Mutating a minibinder against phosphohistidine phosphatase SixA

The target is phosphohistidine phosphatase SixA from an Elusimicrobiota bacterium.

Target sequence: MKGYMEIVFMRHANALSAREAGVHSDGERPLSENGVREAREAAEELAGRGFRPSAIVTSPLRRAMQTAQQAAAVFPGTDIHPEPGLASASDPAELAKSLIRDAAGPILVVGHHPAIGLMAAPFLGKAFSFSTAGFLRLAIAADGEVSVLDSRGCEEL

Starting binder: MAKKSRKFSKEELLEVKKAERKAKAGKMTDQDRDDVLEFLFSVLGPVSAEDLEEFYKRMKELGAFNENEQDQYQEFLDRLNELRR

All structures and binding effects here are computed, and experiments would be needed to confirm them.

1. Q: Consider Asp34Pro, Leu44His and Gln72Thr together in the binder. Do they raise, lower or preserve predicted binding? A: They lower it sharply, leaving no reliable pose. The starting design remains the incumbent, our best so far. Its Asp34, in helix 2, forms a salt bridge with target Arg29, while Gln72, in helix 4, hydrogen-bonds to target Asp26 and the Ala18 backbone. Loop residue Leu44 only grazes target Ser88. Proline removes a charge and may distort the helix, and threonine may be too short, but this mutant cannot separate the causes.

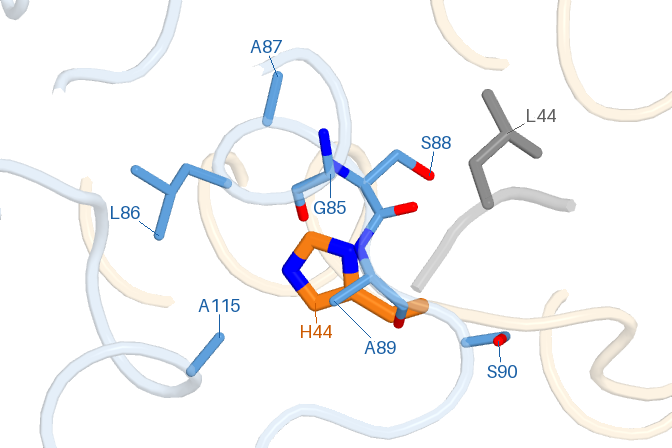
Leu44His overlaid on the incumbent's pose near target Ser88, Ala89 and Ala115, with the old side chain gray, the new one orange and target residues blue. In every panel, a dashed line is a polar contact in that particular model; only those that persist from model to model count as bonds in the text.

2. Q: Does Leu44His alone reduce predicted affinity? A: No, affinity seems steady, and the incumbent stays. The histidine packs against target Pro92 and Ala115. Binder helix 1 gains contacts, including a salt bridge from Lys18 to target Glu155, while binder Pro46 leaves target Ser90. This tolerance points to Asp34Pro, Gln72Thr or both as the trouble in the first mutant.

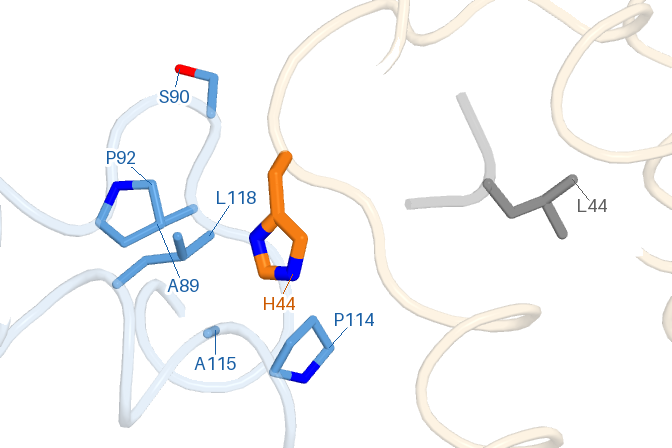
Leu44His near target Pro92 and Ala115, with the old binder overlaid on the new pose.

3. Q: Would a mutant with Asp34Asn and Glu75Asp be expected to bind less well than the incumbent? A: Yes, less well, and it is dropped with its pose uncertain. Asparagine keeps the size of Asp34 but lacks the charge that pairs with target Arg29. Glu75, in helix 4, rests on target Ser25 and hydrogen-bonds to the Asp26 backbone, which a shorter aspartate may struggle to reach. Either change could be responsible.

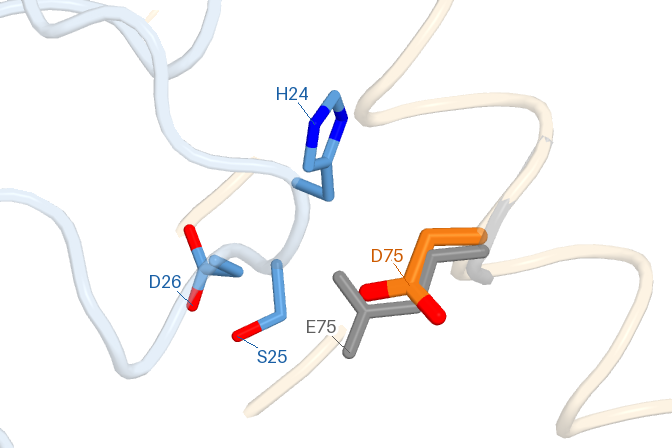
Glu75Asp overlaid on the incumbent's pose beside target His24, Ser25 and Asp26.

4. Q: If you tried Glu38Arg with Ser42Asn, what would you anticipate for binding? A: A steep predicted decline, with no dependable pose, so neither is kept. Binder Glu38, in helix 2, forms salt bridges with target Arg11 and Arg63 and hydrogen-bonds to His12 and the His113 backbone. An arginine here would bring positive charge into an already positive pocket. That seems the likelier cause, since Ser42, a turn along, only brushes the target, though neither mutation is tested alone.

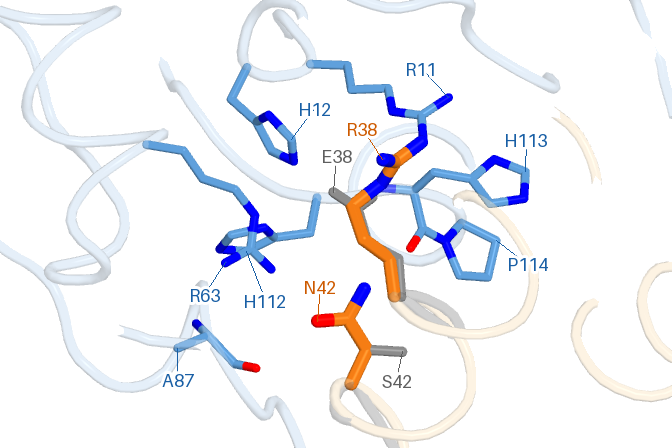
Glu38Arg and Ser42Asn overlaid on the incumbent's pose near target Arg11, His12, Arg63 and His113.

5. Q: Rate Asp35Arg, Glu38Tyr and Leu44Phe together: helps, hurts or neutral? A: The set hurts predicted binding, yields no trustworthy pose and is discarded. Asp35, in helix 2, pairs with target Arg11 and packs against His113. Reversing its charge while putting a bulky, neutral ring at position 38 removes both acids facing Arg11, a plausible explanation. The part played by Phe44 is unknown.

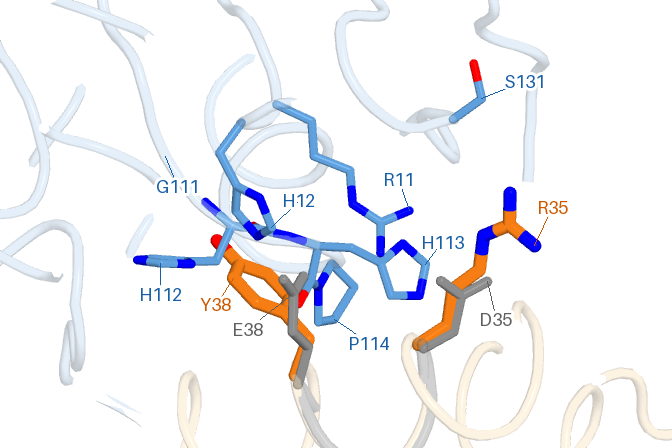
Glu38Tyr and Asp35Arg overlaid on the incumbent's pose near target Arg11, His12 and His113.

6. Q: Does the Glu11Ser mutant still hold onto the target as well in the model? A: Yes, about as well, and the incumbent stands. Binder Glu11, in helix 1, packs against target Leu118, which the smaller serine scarcely reaches. With no salt bridge at stake, this position seems to need neither length nor charge.

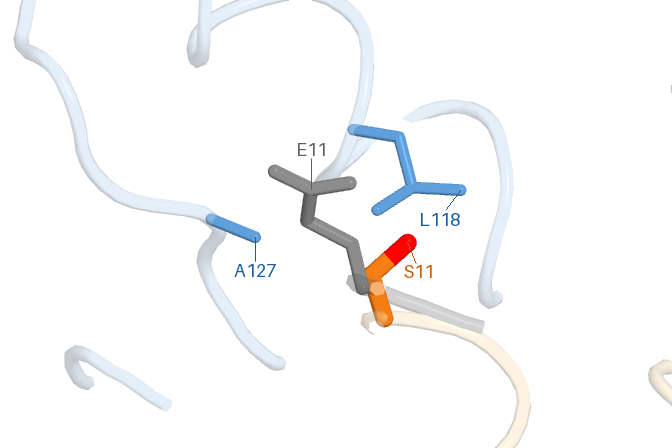
Glu11Ser beside target Leu118 and Ala127.

7. Q: Consider Phe41Asn. Does it raise, lower or preserve predicted binding? A: It lowers it, and the pose becomes uncertain, so Phe41 stays. This helix 2 ring packs against target Asp26. A small, polar asparagine probably cannot cover the same surface, and it may also support the binder's own fold less well.

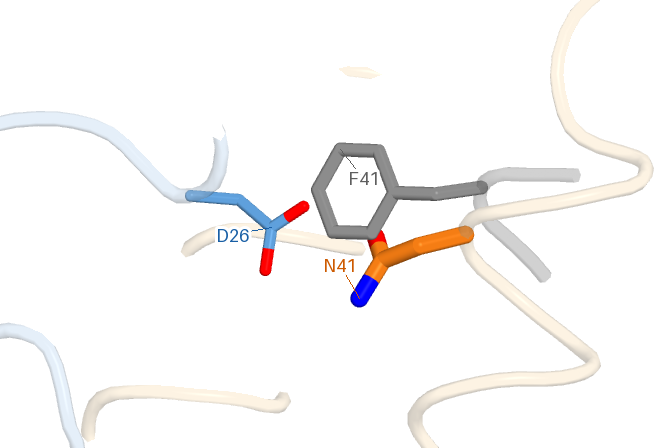
Phe41Asn beside target Asp26.

8. Q: Do Asp34Glu and Gln70Lys together reduce predicted affinity? A: No, affinity seems to increase greatly, and this mutant becomes the incumbent. Glu34 keeps the salt bridge to target Arg29, perhaps with better geometry from its extra carbon. In helix 4, Gln70 grazes target Arg19, whereas Lys70 makes no lasting contact. These contacts do not explain so large a gain, and neither mutation can take sole credit.

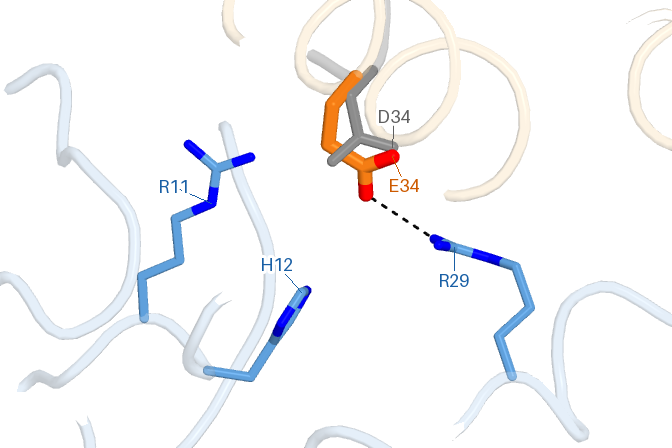
Asp34Glu beside target Arg11, His12 and Arg29.

9. Q: Would a mutant with Glu38Ile and Glu75Lys be expected to bind less well than the incumbent? A: Yes, far less well, with no reliable pose, and both are dropped. Isoleucine cannot replace the salt bridges from Glu38 to target Arg11 and Arg63, or its hydrogen bonds to His12 and His112. Lysine may also disrupt the contact from Glu75 to the target's Asp26 backbone. Every mutant lacking Glu38 has fared worse, though each carries other changes too.

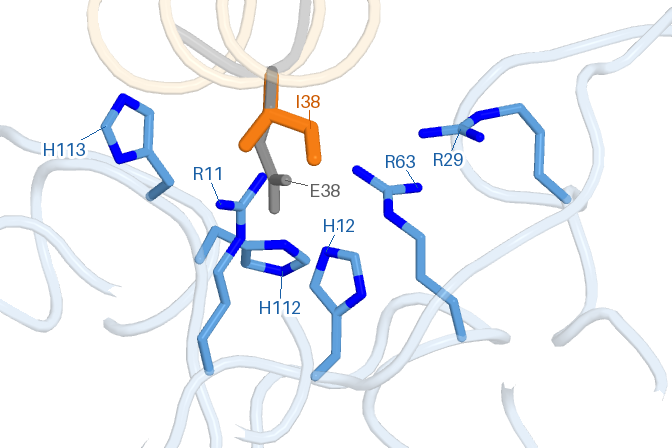
Glu38Ile overlaid on the incumbent's pose among target Arg11, His12, Arg63 and His112.

10. Q: If you tried Glu11Ala, Ser42Asp and Tyr73Glu together, what would you anticipate? A: A predicted improvement, and all three enter the incumbent. Asp42 keeps serine's backbone hydrogen bond with target Ala89, adds packing on His113 and Pro114, and hydrogen-bonds to the Ala115 backbone. Carboxylates suit exposed backbone NH groups near the start of a helix, which may be what the target offers here. Ala11 retains target Leu118 but loses Ala127, and position 73, in helix 4, has no steady contact either way. Elsewhere, binder Glu67 gains a salt bridge to target Arg19, and binder Glu15 switches its hydrogen bond from target His113 to Ser129. Asp42 is a plausible contributor, but it is not isolated.

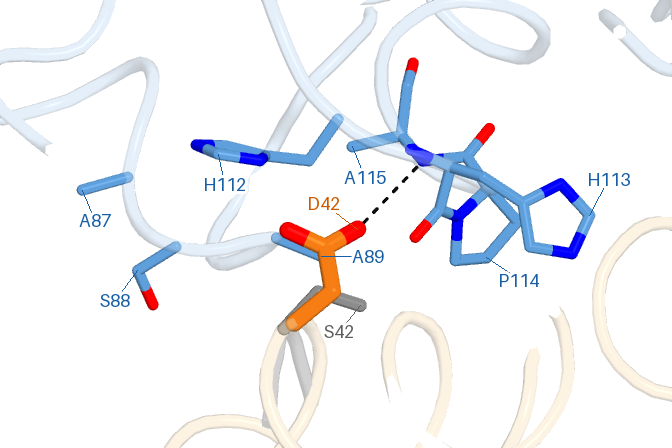
Ser42Asp beside target Ala89, His113, Pro114 and Ala115.

11. Q: Rate Ala11Glu, Pro46Val and Asp51Ala together: helps, hurts or neutral? A: Neutral in the prediction, so the incumbent is unchanged. Glu11 regains target Ala127, and Val46 packs on target Ala89 and Ser90 just as the loop's proline does. Position 51, in helix 3, makes no steady contact in either form. All three sites appear tolerant, although opposing effects could cancel.

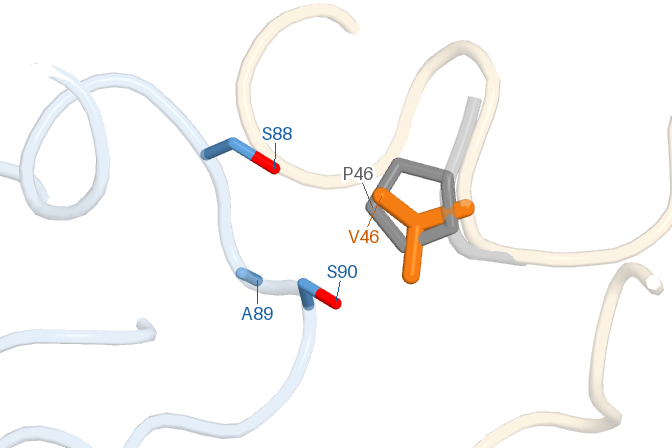
Pro46Val beside target Ser88, Ala89 and Ser90.

12. Q: Does a mutant with Arg6His and Ser9Pro still hold onto the target as well in the model? A: No, it holds on far less well and is discarded. Arg6, in the loop before helix 1, hydrogen-bonds to the backbone of target Ala89 and Ser90, while the shorter histidine makes no lasting contact. Pro9 loses serine's light touch on target Leu118 and may reshape the loop. Binder Asp42 and Pro46 also lose contacts with target Ala89, suggesting that this whole edge loosens.

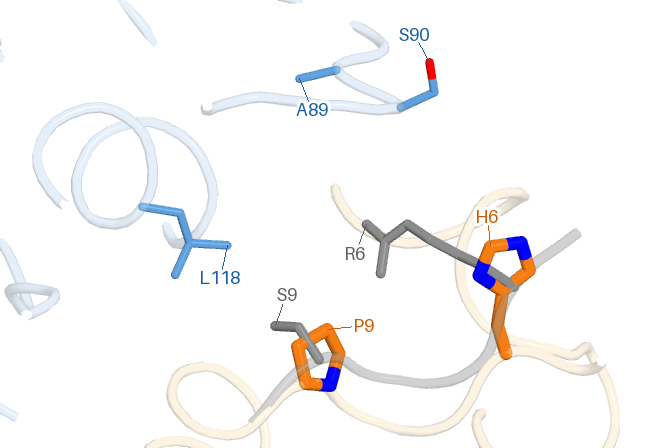
Arg6His and Ser9Pro near target Ala89, Ser90 and Leu118.

13. Q: Consider Glu69Ile. Does it raise, lower or preserve predicted binding? A: It raises it, giving a new incumbent. Glu69, in the loop before helix 4, has no steady target contact, and isoleucine only brushes target Ser17. Binder Gln31 gains a hydrogen bond to target Asn14, while Glu38 loses its bond to target His112. The gain belongs to this mutation, but the contacts do not clearly explain it. A subtle settling of the loop is one possibility.

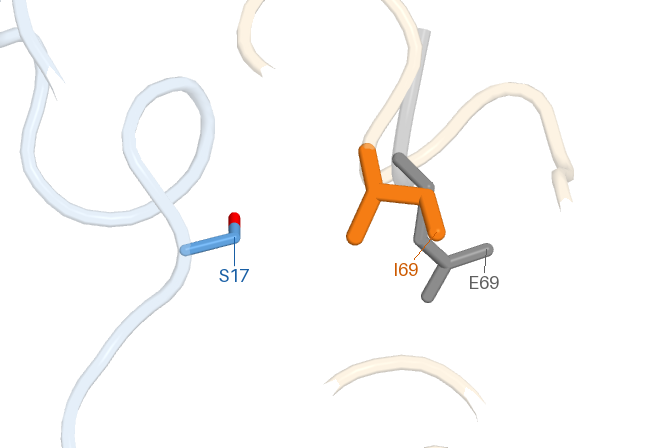
Glu69Ile beside target Ser17.

14. Q: Do Glu12Arg and Asp71Ala together reduce predicted affinity? A: Yes, affinity seems to decrease, and neither is kept. Arg12, in helix 1, preserves packing on target Leu118 and adds a hydrogen bond to the Ala89 backbone. However, binder Arg6 loses its bonds to target Ala89 and Ser90, perhaps because the arginines compete. In helix 4, Ala71 gives up the salt bridge from Asp71 to target Arg19. Either loss could outweigh the new bond.

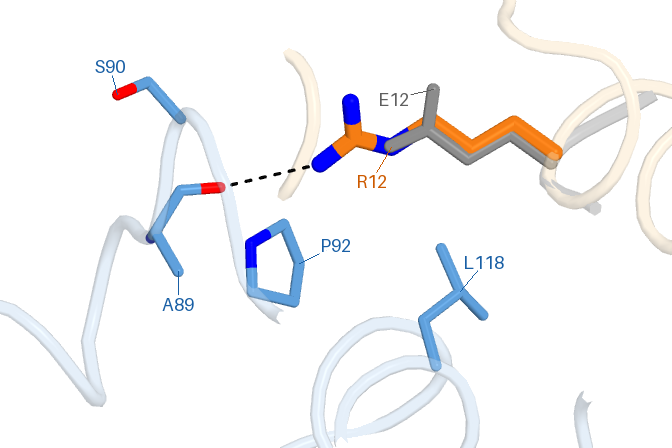
Glu12Arg near target Ala89, Ser90, Pro92 and Leu118.

15. Q: Would a mutant with Glu15Asp and Gln72Glu be expected to bind less well than the incumbent? A: Yes, less well, so the incumbent stays. Glu15, in helix 1, packs on target His113, Pro114 and Leu157 and hydrogen-bonds to Ser129, but the shorter aspartate keeps only Leu157. Glu72 retains glutamine's bond to the target's Ala18 backbone and gains a salt bridge with Arg29, yet it loses Ser17 and lies against negatively charged Asp26. Lost reach or repulsion may be responsible, and a new salt bridge evidently does not guarantee a gain.

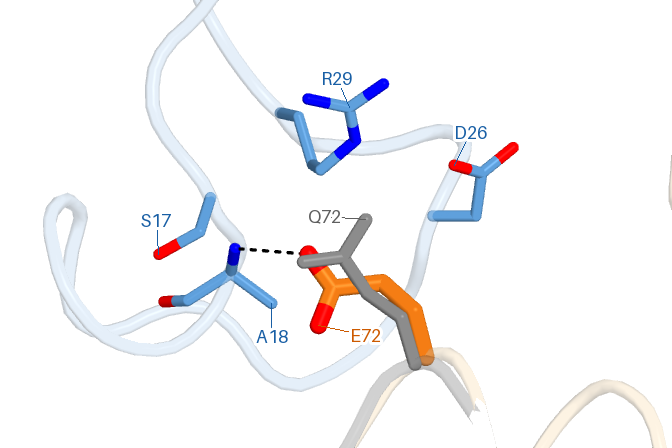
Gln72Glu among target Ser17, Ala18, Asp26 and Arg29.

16. Q: If you tried Glu34Ile, what would you anticipate for binding? A: A large predicted decline, with no dependable pose, so Glu34 stays. Isoleucine cannot form the salt bridge to target Arg29. This single mutation supports what the proline and asparagine mutants suggest, that position 34 needs a negative charge.

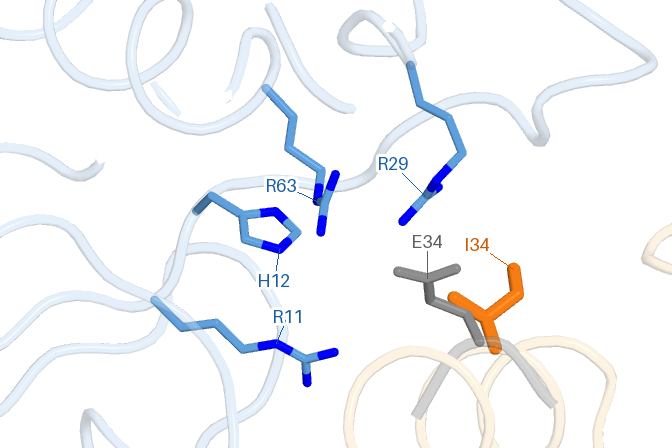
Glu34Ile near target Arg11, His12, Arg29 and Arg63.

The best design overall is mutant 13, which carries Glu11Ala, Asp34Glu, Ser42Asp, Glu69Ile, Gln70Lys and Tyr73Glu. It is predicted to bind far better than the starting design, with a confidently modelled interface.

Final binder: MAKKSRKFSKAELLEVKKAERKAKAGKMTDQDREDVLEFLFDVLGPVSAEDLEEFYKRMKELGAFNENIKDQEQEFLDRLNELRR

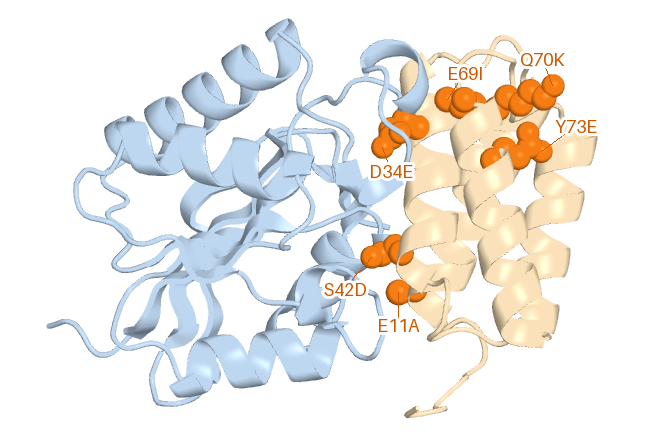
The whole final complex, with the target pale blue, the binder pale orange and the side chains that differ from the start shown as orange spheres.

What does this target want from a binder? Above all, the predictions favor acids on helix 2 facing its arginines: Glu34 for target Arg29, Asp35 for Arg11, and Glu38 for the pocket of Arg11, His12 and Arg63. They also favor the ring of Phe41 against target Asp26, and the best design places Asp42 by the target's Ala115 backbone.

Around that center, they favor long side chains at binder Arg6, reaching the backbone of target Ala89 and Ser90, and at Glu15, reaching Ser129. In helix 4, they favor Asp71 for target Arg19, neutral Gln72 near Ala18, and Glu75 for the Asp26 backbone. These five preferences are less certain because they come from combined mutations. Isoleucine is favored over glutamate at binder position 69, while positions 11, 44, 46 and 51 tolerate the replacements tried.

The changes to avoid, by these predictions, are neutralizing or reversing the acids at 34, 35 and 38, replacing Phe41 with a small polar residue, shortening side chains that stretch to a hydrogen-bond partner, and adding a new contact at the cost of established ones.